The target was Doc toxin (death on curing protein) from Sphingomonadaceae.

Target sequence: MRIVQWTDPAKADLARIDEDLAAADTDYADRVGAAAIASGRFLADWLGAGPPIDADPTVHKWPVKATPYLLLYRVIDDTPHILRVRHAHEDWASDF

Starting nanobody, numbered sequentially rather than by an antibody scheme: EVQLVESGGGLVQAGGSLRLSCVASGIDLSLHEIAWYRQPPGNERDWVATIKGDRTPYADSVKGRFTVSRDNAKNTLYLQMNSLEPEDTATYYCWDFKNRIWGQGTLVTVSS

Predicted structure:
Amino acid sequence: MRIVQWTDPAKADLARIDEDLAAADTDYADRVGAAAIASGRFLADWLGAGPPIDADPTVHKWPVKATPYLLLYRVIDDTPHILRVRHAHEDWASDF
Amino acid sequence: EVQLVESGGGLVQAGGSLRLSCVASGIDLSLHEIAWYRQPPGNERDWVATIKGDRTPYADSVKGRFTVSRDNAKNTLYLQMNSLEPEDTATYYCWDFKNRIWGQGTLVTVSS
């Protein structure tokens, strides 16, 4: 059984996204959070599904299903480490 | 030493079908996580499907239309693409996660 490791920055990203979305639509905020968790679990089974990013080829990106968000992750010891959760239209690549 | 070579791309009418091949050398495809990706002109690479063992998840945009299969004797992965749409126009690549190797790609153009 594979584990998903959520880094502290990734957890903070999720919390901020949840607060921002819940101010307008708590059901949508809940669906985004659930989709992010489910996306991480998918990656635990399919480590290479996300393509590497240009800025750092050890980092991969993966869309959070049915949302405008991406997971940025690295694979360490066959475990996905979720580094960030970012909006696809932000300048997320500059953080790497 | 490890090499992936895609082929089978071409021009096809919307609603048509096409089968792509990814031939591997230097690895045993049955033991690797291999993915099909596509890169539409001027856009980023998008995940299409992955095969690992006998499991094959698909992107929602191709589910029901595309099928991955593997011929272990020929060390070849196939992507059968049916009900093609202009939005499927892209260069298609296979990707070996373990060795971080792309193929050179094969262009699929779907015309309306």

Every structure and every effect on binding described here was predicted by computation, not measured.

## Mutant 1: positions 33 and 55

The starting nanobody, the first reference, received phenylalanine in place of Glu33 in CDR1 and isoleucine in place of Arg55 in CDR2. Both old residues lay against target Trp46, and Glu33 also hydrogen-bonded to the backbone of target Gly48. Predicted affinity was lower. No reliable binding geometry emerged, so neither replacement could be singled out.

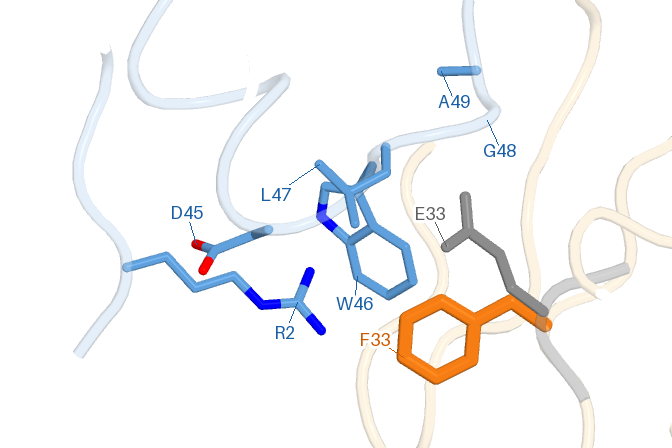
Phenylalanine (orange) in place of Glu33 (gray), with target residues including Trp46 and Gly48 in blue. Each close-up shows one of several predicted models, with close polar atoms joined by dashes; the discussion ignores those that don't recur across predictions.

## Mutant 2: positions 95 and 100

CDR3 took valine in place of Trp95, which rested on target Pro52, and lysine in place of Arg100, which hydrogen-bonded to target His60 and the backbone of target Pro57. The modelled interface improved, and this mutant became the reference. Neither new residue made a lasting contact, but framework Tyr37 reached target Pro52, and framework Glu44 traded a salt bridge with target Lys61 for contact with target Asp54. Removing bulk may have let the framework settle differently.

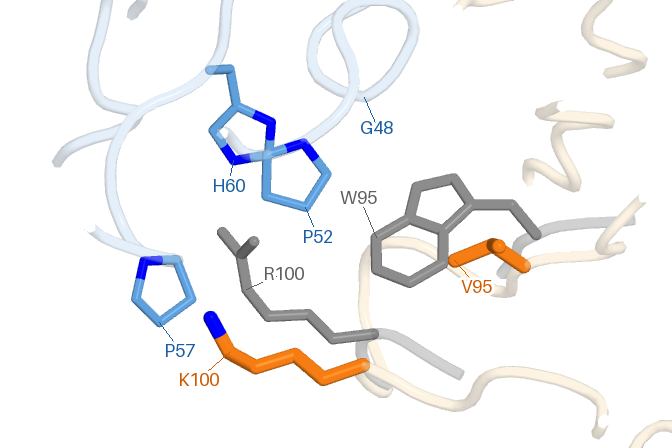
Valine in place of Trp95 and lysine in place of Arg100, with target Gly48, Pro52, Pro57 and His60.

## Mutant 3: positions 97 and 100

Leucine in place of Phe97 came with arginine in place of Lys100, both in CDR3. The phenylalanine covered target Leu47, Gly48, His60 and Val75, while the lysine had no regular partner. The predicted loss was large. The binder could not be placed with confidence, possibly for want of the aromatic ring.

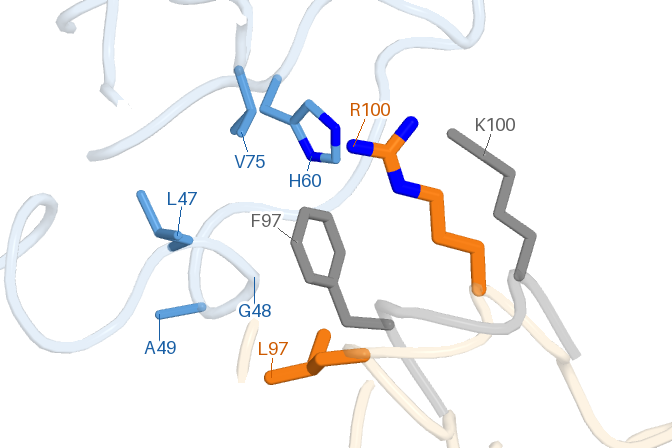
Leucine in place of Phe97 and arginine in place of Lys100, with target Leu47, His60 and Val75.

## Mutant 4: positions 50 and 97

Leucine in place of Phe97, over the same patch, was now paired with serine in place of Thr50, a CDR2 residue touching target Trp46. Predicted affinity decreased sharply, and the docking was uncertain. Both replacements removed nonpolar surface, so either could have contributed.

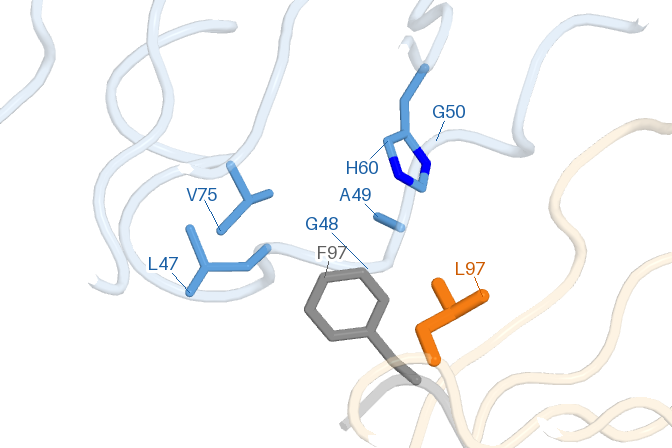
Leucine in place of Phe97, with target Leu47, Gly48, His60 and Val75.

## Mutant 5: position 99

The sole replacement was serine in place of Asn99, a CDR3 residue without a stable target contact. This mutant was inferior by the score. Serine found no partner either, but binder Tyr37 shifted from target Pro52 to Ala49, and binder Glu44 left target Asp54. The effect was probably indirect, perhaps through loop shape.

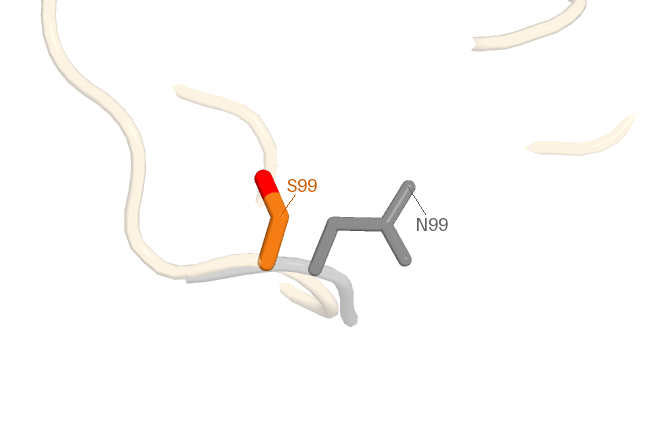
Serine in place of Asn99, with no target residue near enough to draw.

## Mutant 6: positions 35 and 97

Valine in place of Ala35, a CDR1 residue grazing target Gly48, accompanied arginine in place of Phe97, the ring over target Leu47 and Val75. Predicted affinity was much lower, with no dependable model of the complex. A charge on that largely nonpolar patch may have been costly, as may crowding by valine.

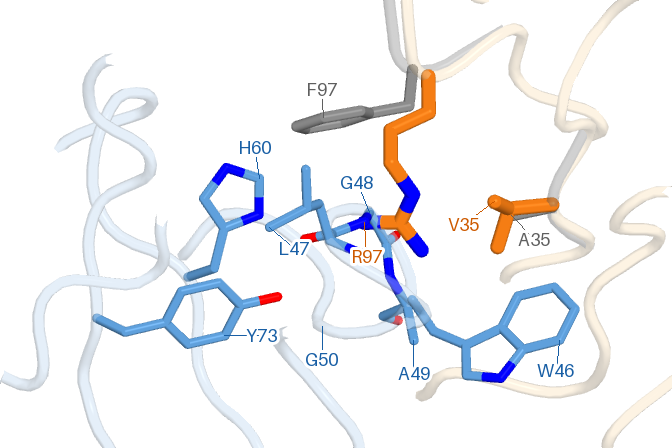
Valine in place of Ala35 and arginine in place of Phe97, with target Leu47, Gly48 and His60.

## Mutant 7: positions 51 and 57

CDR2 received arginine in place of both Ile51 and Pro57. The isoleucine only brushed target Trp46, whereas the proline sat against target Phe42 and Trp46. The modelled interface deteriorated severely. With the binder's position unresolved, contacts offered no explanation.

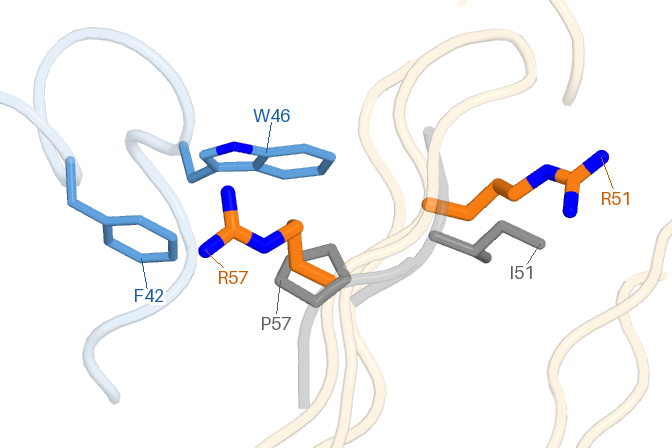
Arginine in place of binder Ile51 and Pro57, with target Phe42 and Trp46.

## Mutant 8: positions 57 and 97

Arginine in place of binder Pro57, beside target Phe42 and Trp46, was combined with tryptophan in place of Phe97, over target Leu47, Gly48, His60 and Val75. Predicted affinity increased, and both replacements entered the reference.

Each new side chain kept its predecessor's partners. Binder Lys52 and Arg55 gained salt bridges to target Asp45, and binder Glu44 no longer sat close to the like charge of target Asp54, although it and Glu33 each lost a hydrogen bond to the target backbone. The larger indole may have covered its patch better, and arginine can lie flat on aromatic rings, but the credit could not be divided. The tolerance of Arg57 here suggested that Arg51 had harmed the previous mutant.

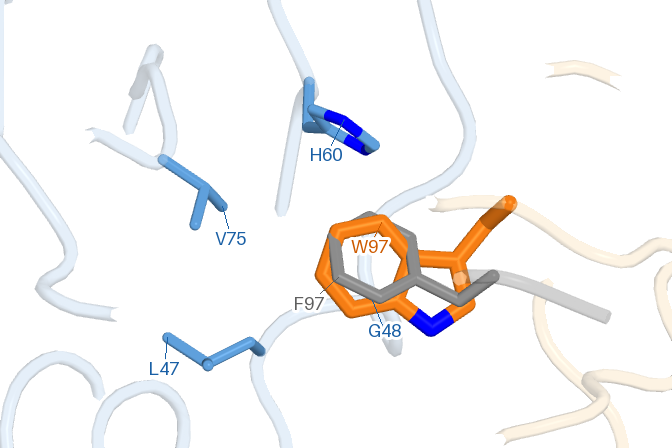
Tryptophan in place of Phe97, with target Leu47, Gly48, His60 and Val75.

## Mutant 9: positions 50 and 55

This mutant carried tryptophan in place of Thr50 and proline in place of Arg55. Both old residues contacted target Trp46, and the arginine also paired with target Asp45. A large predicted loss followed, without a well-defined complex. Tryptophan may have been too bulky, while proline could form no salt bridge and may have distorted CDR2.

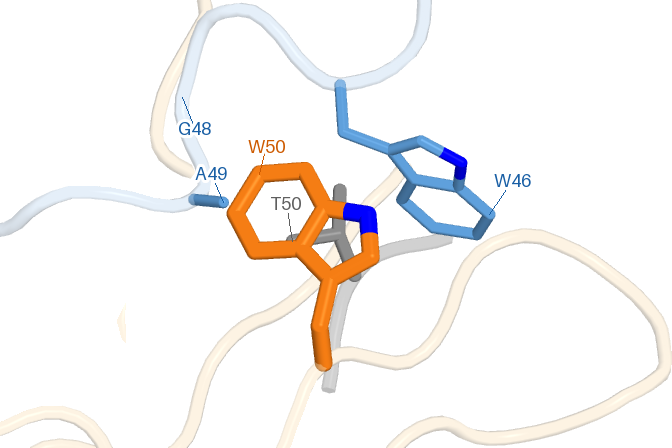
Tryptophan in place of Thr50, with target Trp46, Gly48 and Ala49.

## Mutant 10: positions 57 and 97

Isoleucine in place of Arg57, which lay on target Phe42 and Trp46, came with tyrosine in place of Trp97, whose partners included target His60. Predicted affinity was lower. Isoleucine kept both aromatic neighbours, and tyrosine kept target Leu47, Gly48 and Val75 but missed His60. Salt bridges from binder Asp60 to target Lys65 and from binder Lys98 to target Asp78 also disappeared. These losses apparently outweighed new contacts by binder Glu33 and Tyr37.

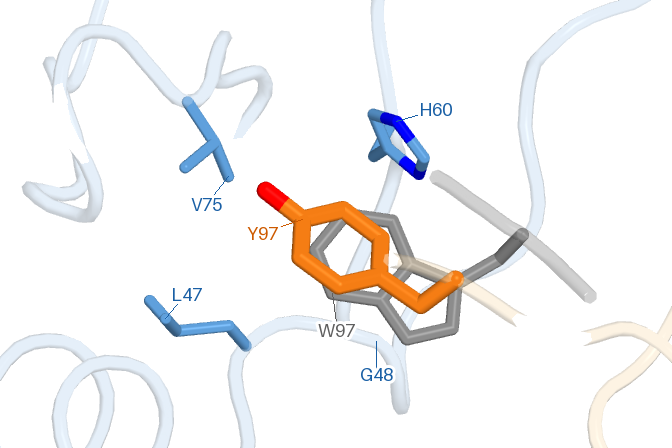
Tyrosine in place of Trp97, with target Leu47, Gly48, His60 and Val75.

## Mutant 11: positions 57 and 97

The same two contact sites received alanine in place of Arg57 and arginine in place of Trp97. The result was far inferior by the score and lacked a convincing orientation. Alanine probably offered little to target Phe42 and Trp46, and arginine again seemed ill suited to target Leu47 and Val75.

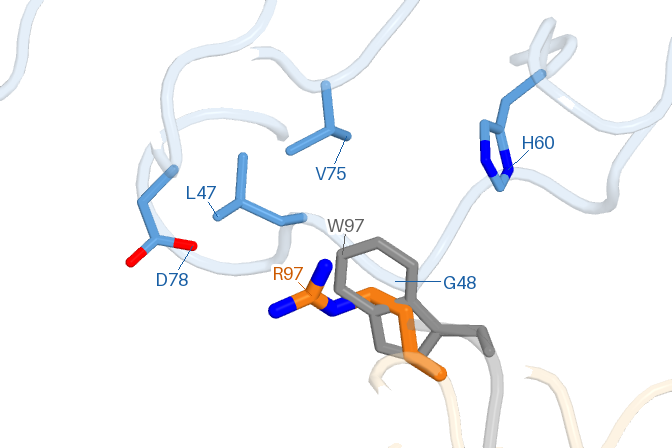
Arginine in place of Trp97, with target Leu47, His60, Val75 and Asp78.

## Mutant 12: positions 34 and 57

Methionine in place of Ile34, a CDR1 residue with no consistent target contact, accompanied aspartate in place of Arg57, the neighbour of target Phe42 and Trp46. Predicted affinity decreased greatly, and no trustworthy complex resulted. A short, strongly hydrated carboxylate was plausibly a poor partner for those rings, though methionine might also have disturbed the fold.

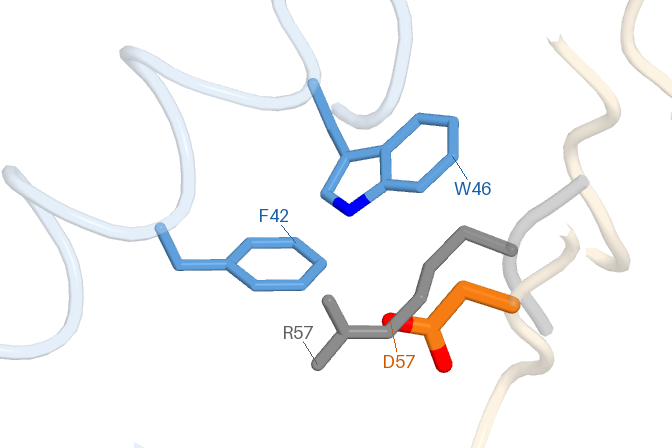
Aspartate in place of Arg57, with target Phe42 and Trp46.

## Mutant 13: position 97

Leucine in place of Trp97 altered only the residue spanning target Leu47, Gly48, His60 and Val75. The modelled interface deteriorated badly, leaving the binder's placement in doubt. This isolated replacement suggested that hydrophobicity was not enough and that the patch favored a broad, flat ring.

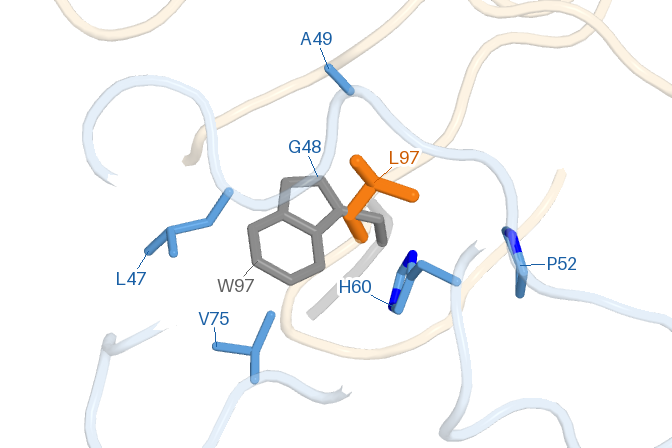
Leucine in place of Trp97, with target Leu47, Gly48, His60 and Val75.

## Mutant 14: position 33

CDR1 took tyrosine in place of Glu33, which by now only skimmed target Leu47 and Gly48. Predicted affinity was far lower, and the binding mode was unclear. Together with the earlier phenylalanine, this hinted that the position had little room for a ring.

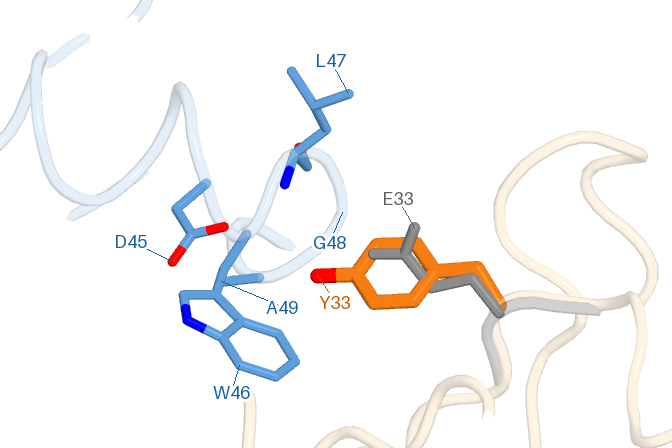
Tyrosine in place of Glu33, with target Trp46, Leu47 and Gly48.

## Mutant 15: position 100

Arginine in place of Lys100 changed a residue in marginal contact with target Pro57 and Thr58. There was a predicted gain, and the mutant became the reference. Arginine touched the same residues just as lightly, so the contacts did not explain it. The result did point to Leu97 as the likelier problem in mutant 3.

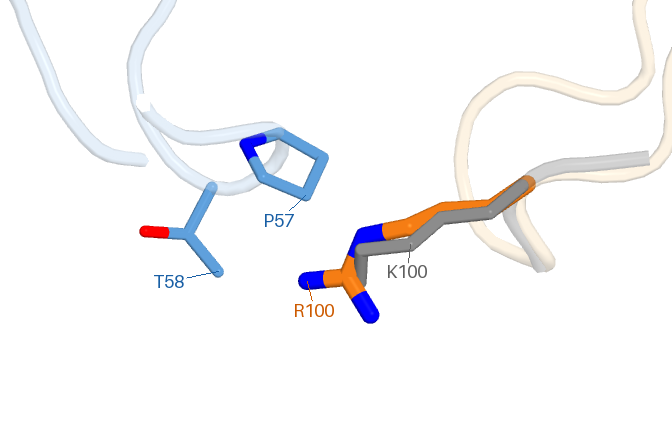
Arginine in place of Lys100, with target Pro57 and Thr58.

## Mutant 16: position 57

Isoleucine in place of Arg57, against target Phe42 and Trp46, was now tested alone. Predicted affinity decreased. Isoleucine retained both contacts and binder Tyr37 gained target Gly50, but framework Trp47 lost target Phe42, as it also had in mutant 10. Arginine may therefore have supported the neighbouring packing.

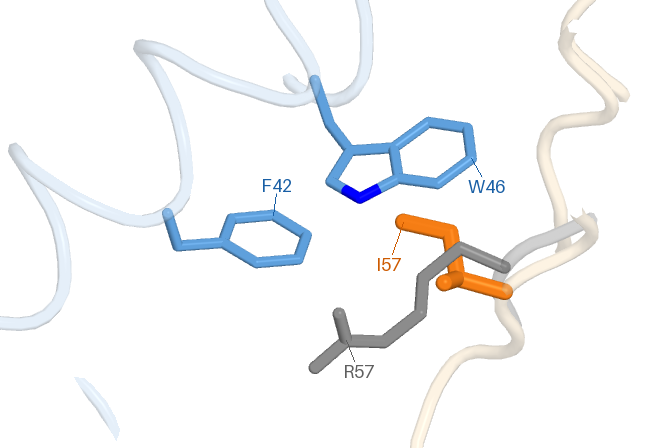
Isoleucine in place of Arg57, with target Phe42 and Trp46.

## Mutant 17: position 95

Tryptophan in place of Val95, which had no persistent target partner, restored the starting residue. The predicted loss was large, and no firm docking was found. Since the starting design had accommodated Trp95, its bulk may have conflicted with later replacements such as Trp97.

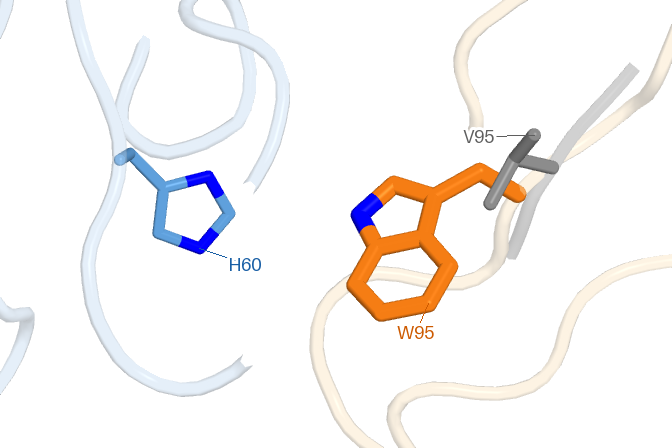
Tryptophan in place of Val95, with target His60.

## Mutant 18: positions 50 and 57

CDR2 received serine in place of Thr50 and proline in place of Arg57. Both old residues touched target Trp46, and the arginine also met target Phe42. This mutant was much inferior by the score. Those contacts survived, and binder Glu33 and Tyr37 gained hydrogen bonds, but binder Lys52 lost its salt bridge to target Asp45. That loss and the smaller side chains may have been responsible.

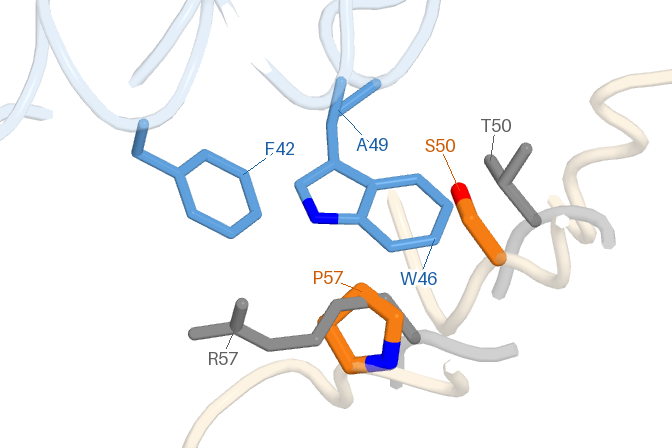
Serine in place of Thr50 and proline in place of Arg57, with target Phe42, Trp46 and Ala49.

## Mutant 19: positions 50 and 95

Serine in place of Thr50, on target Trp46, joined tryptophan in place of Val95, which lacked a steady partner. Predicted affinity was much lower. Serine kept the contact, and tryptophan lay on target Pro52 and hydrogen-bonded to the backbone of target Gly48. However, framework Tyr37 lost its packing on Pro52, and framework Arg45 lost contacts with target Pro51 and Pro52. The indole may have gained its contacts at the framework's expense.

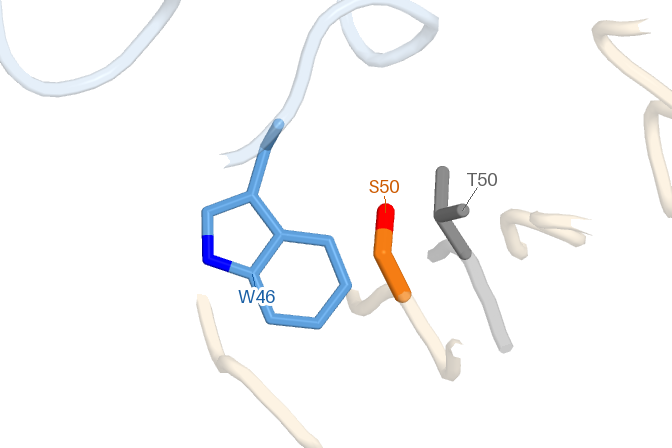
Serine in place of Thr50, with target Trp46.

## The resulting design

Mutant 15 was the best design, with far higher predicted affinity than the start. It carried arginine in place of Pro57, valine in place of Trp95 and tryptophan in place of Phe97, while position 100 had returned to arginine.

Final sequence: EVQLVESGGGLVQAGGSLRLSCVASGIDLSLHEIAWYRQPPGNERDWVATIKGDRTRYADSVKGRFTVSRDNAKNTLYLQMNSLEPEDTATYYCVDWKNRIWGQGTLVTVSS

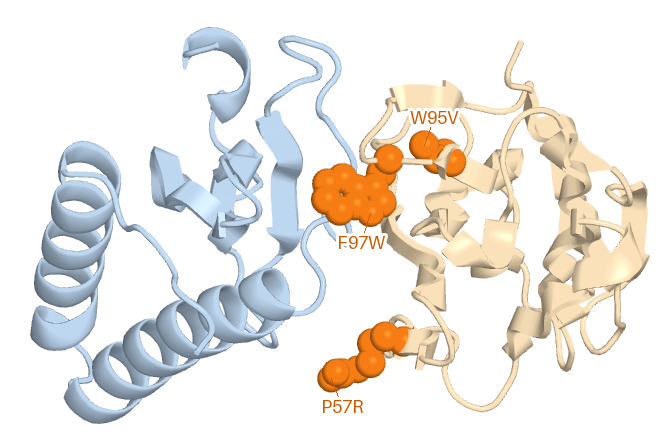
The final complex, with the target pale blue, the binder pale orange and side chains differing from the start as orange spheres.

The predictions favored a broad aromatic residue at binder position 97, with tryptophan covering target Leu47, Gly48 and Val75 in the confidently modelled final complex. In CDR2 they favored Thr50, Lys52, Arg55 and Arg57 around target Trp46, with Arg57 also on target Phe42 and the positive charges at 52 and 55 paired with target Asp45.

The framework, never varied, carried much of the rest: its Trp47 met target Phe42, Ala49 and Trp62, and its Tyr37, Arg45 and Trp102 gathered around target Pro51 and Pro52. Binder Arg45, Asp60 and Lys98 formed salt bridges with target Asp54, Lys65 and Asp78, respectively.

Away from the main contacts, the predictions preferred a compact valine at binder position 95, asparagine at 99 and arginine at 100. They disfavored rings at 33, leucine at 97, isoleucine at 57 and tryptophan at 95 alongside Trp97. On the weaker evidence of paired replacements, they also argued against a charge at 97, short side chains at 57, and replacing Thr50, Ile51 or Arg55.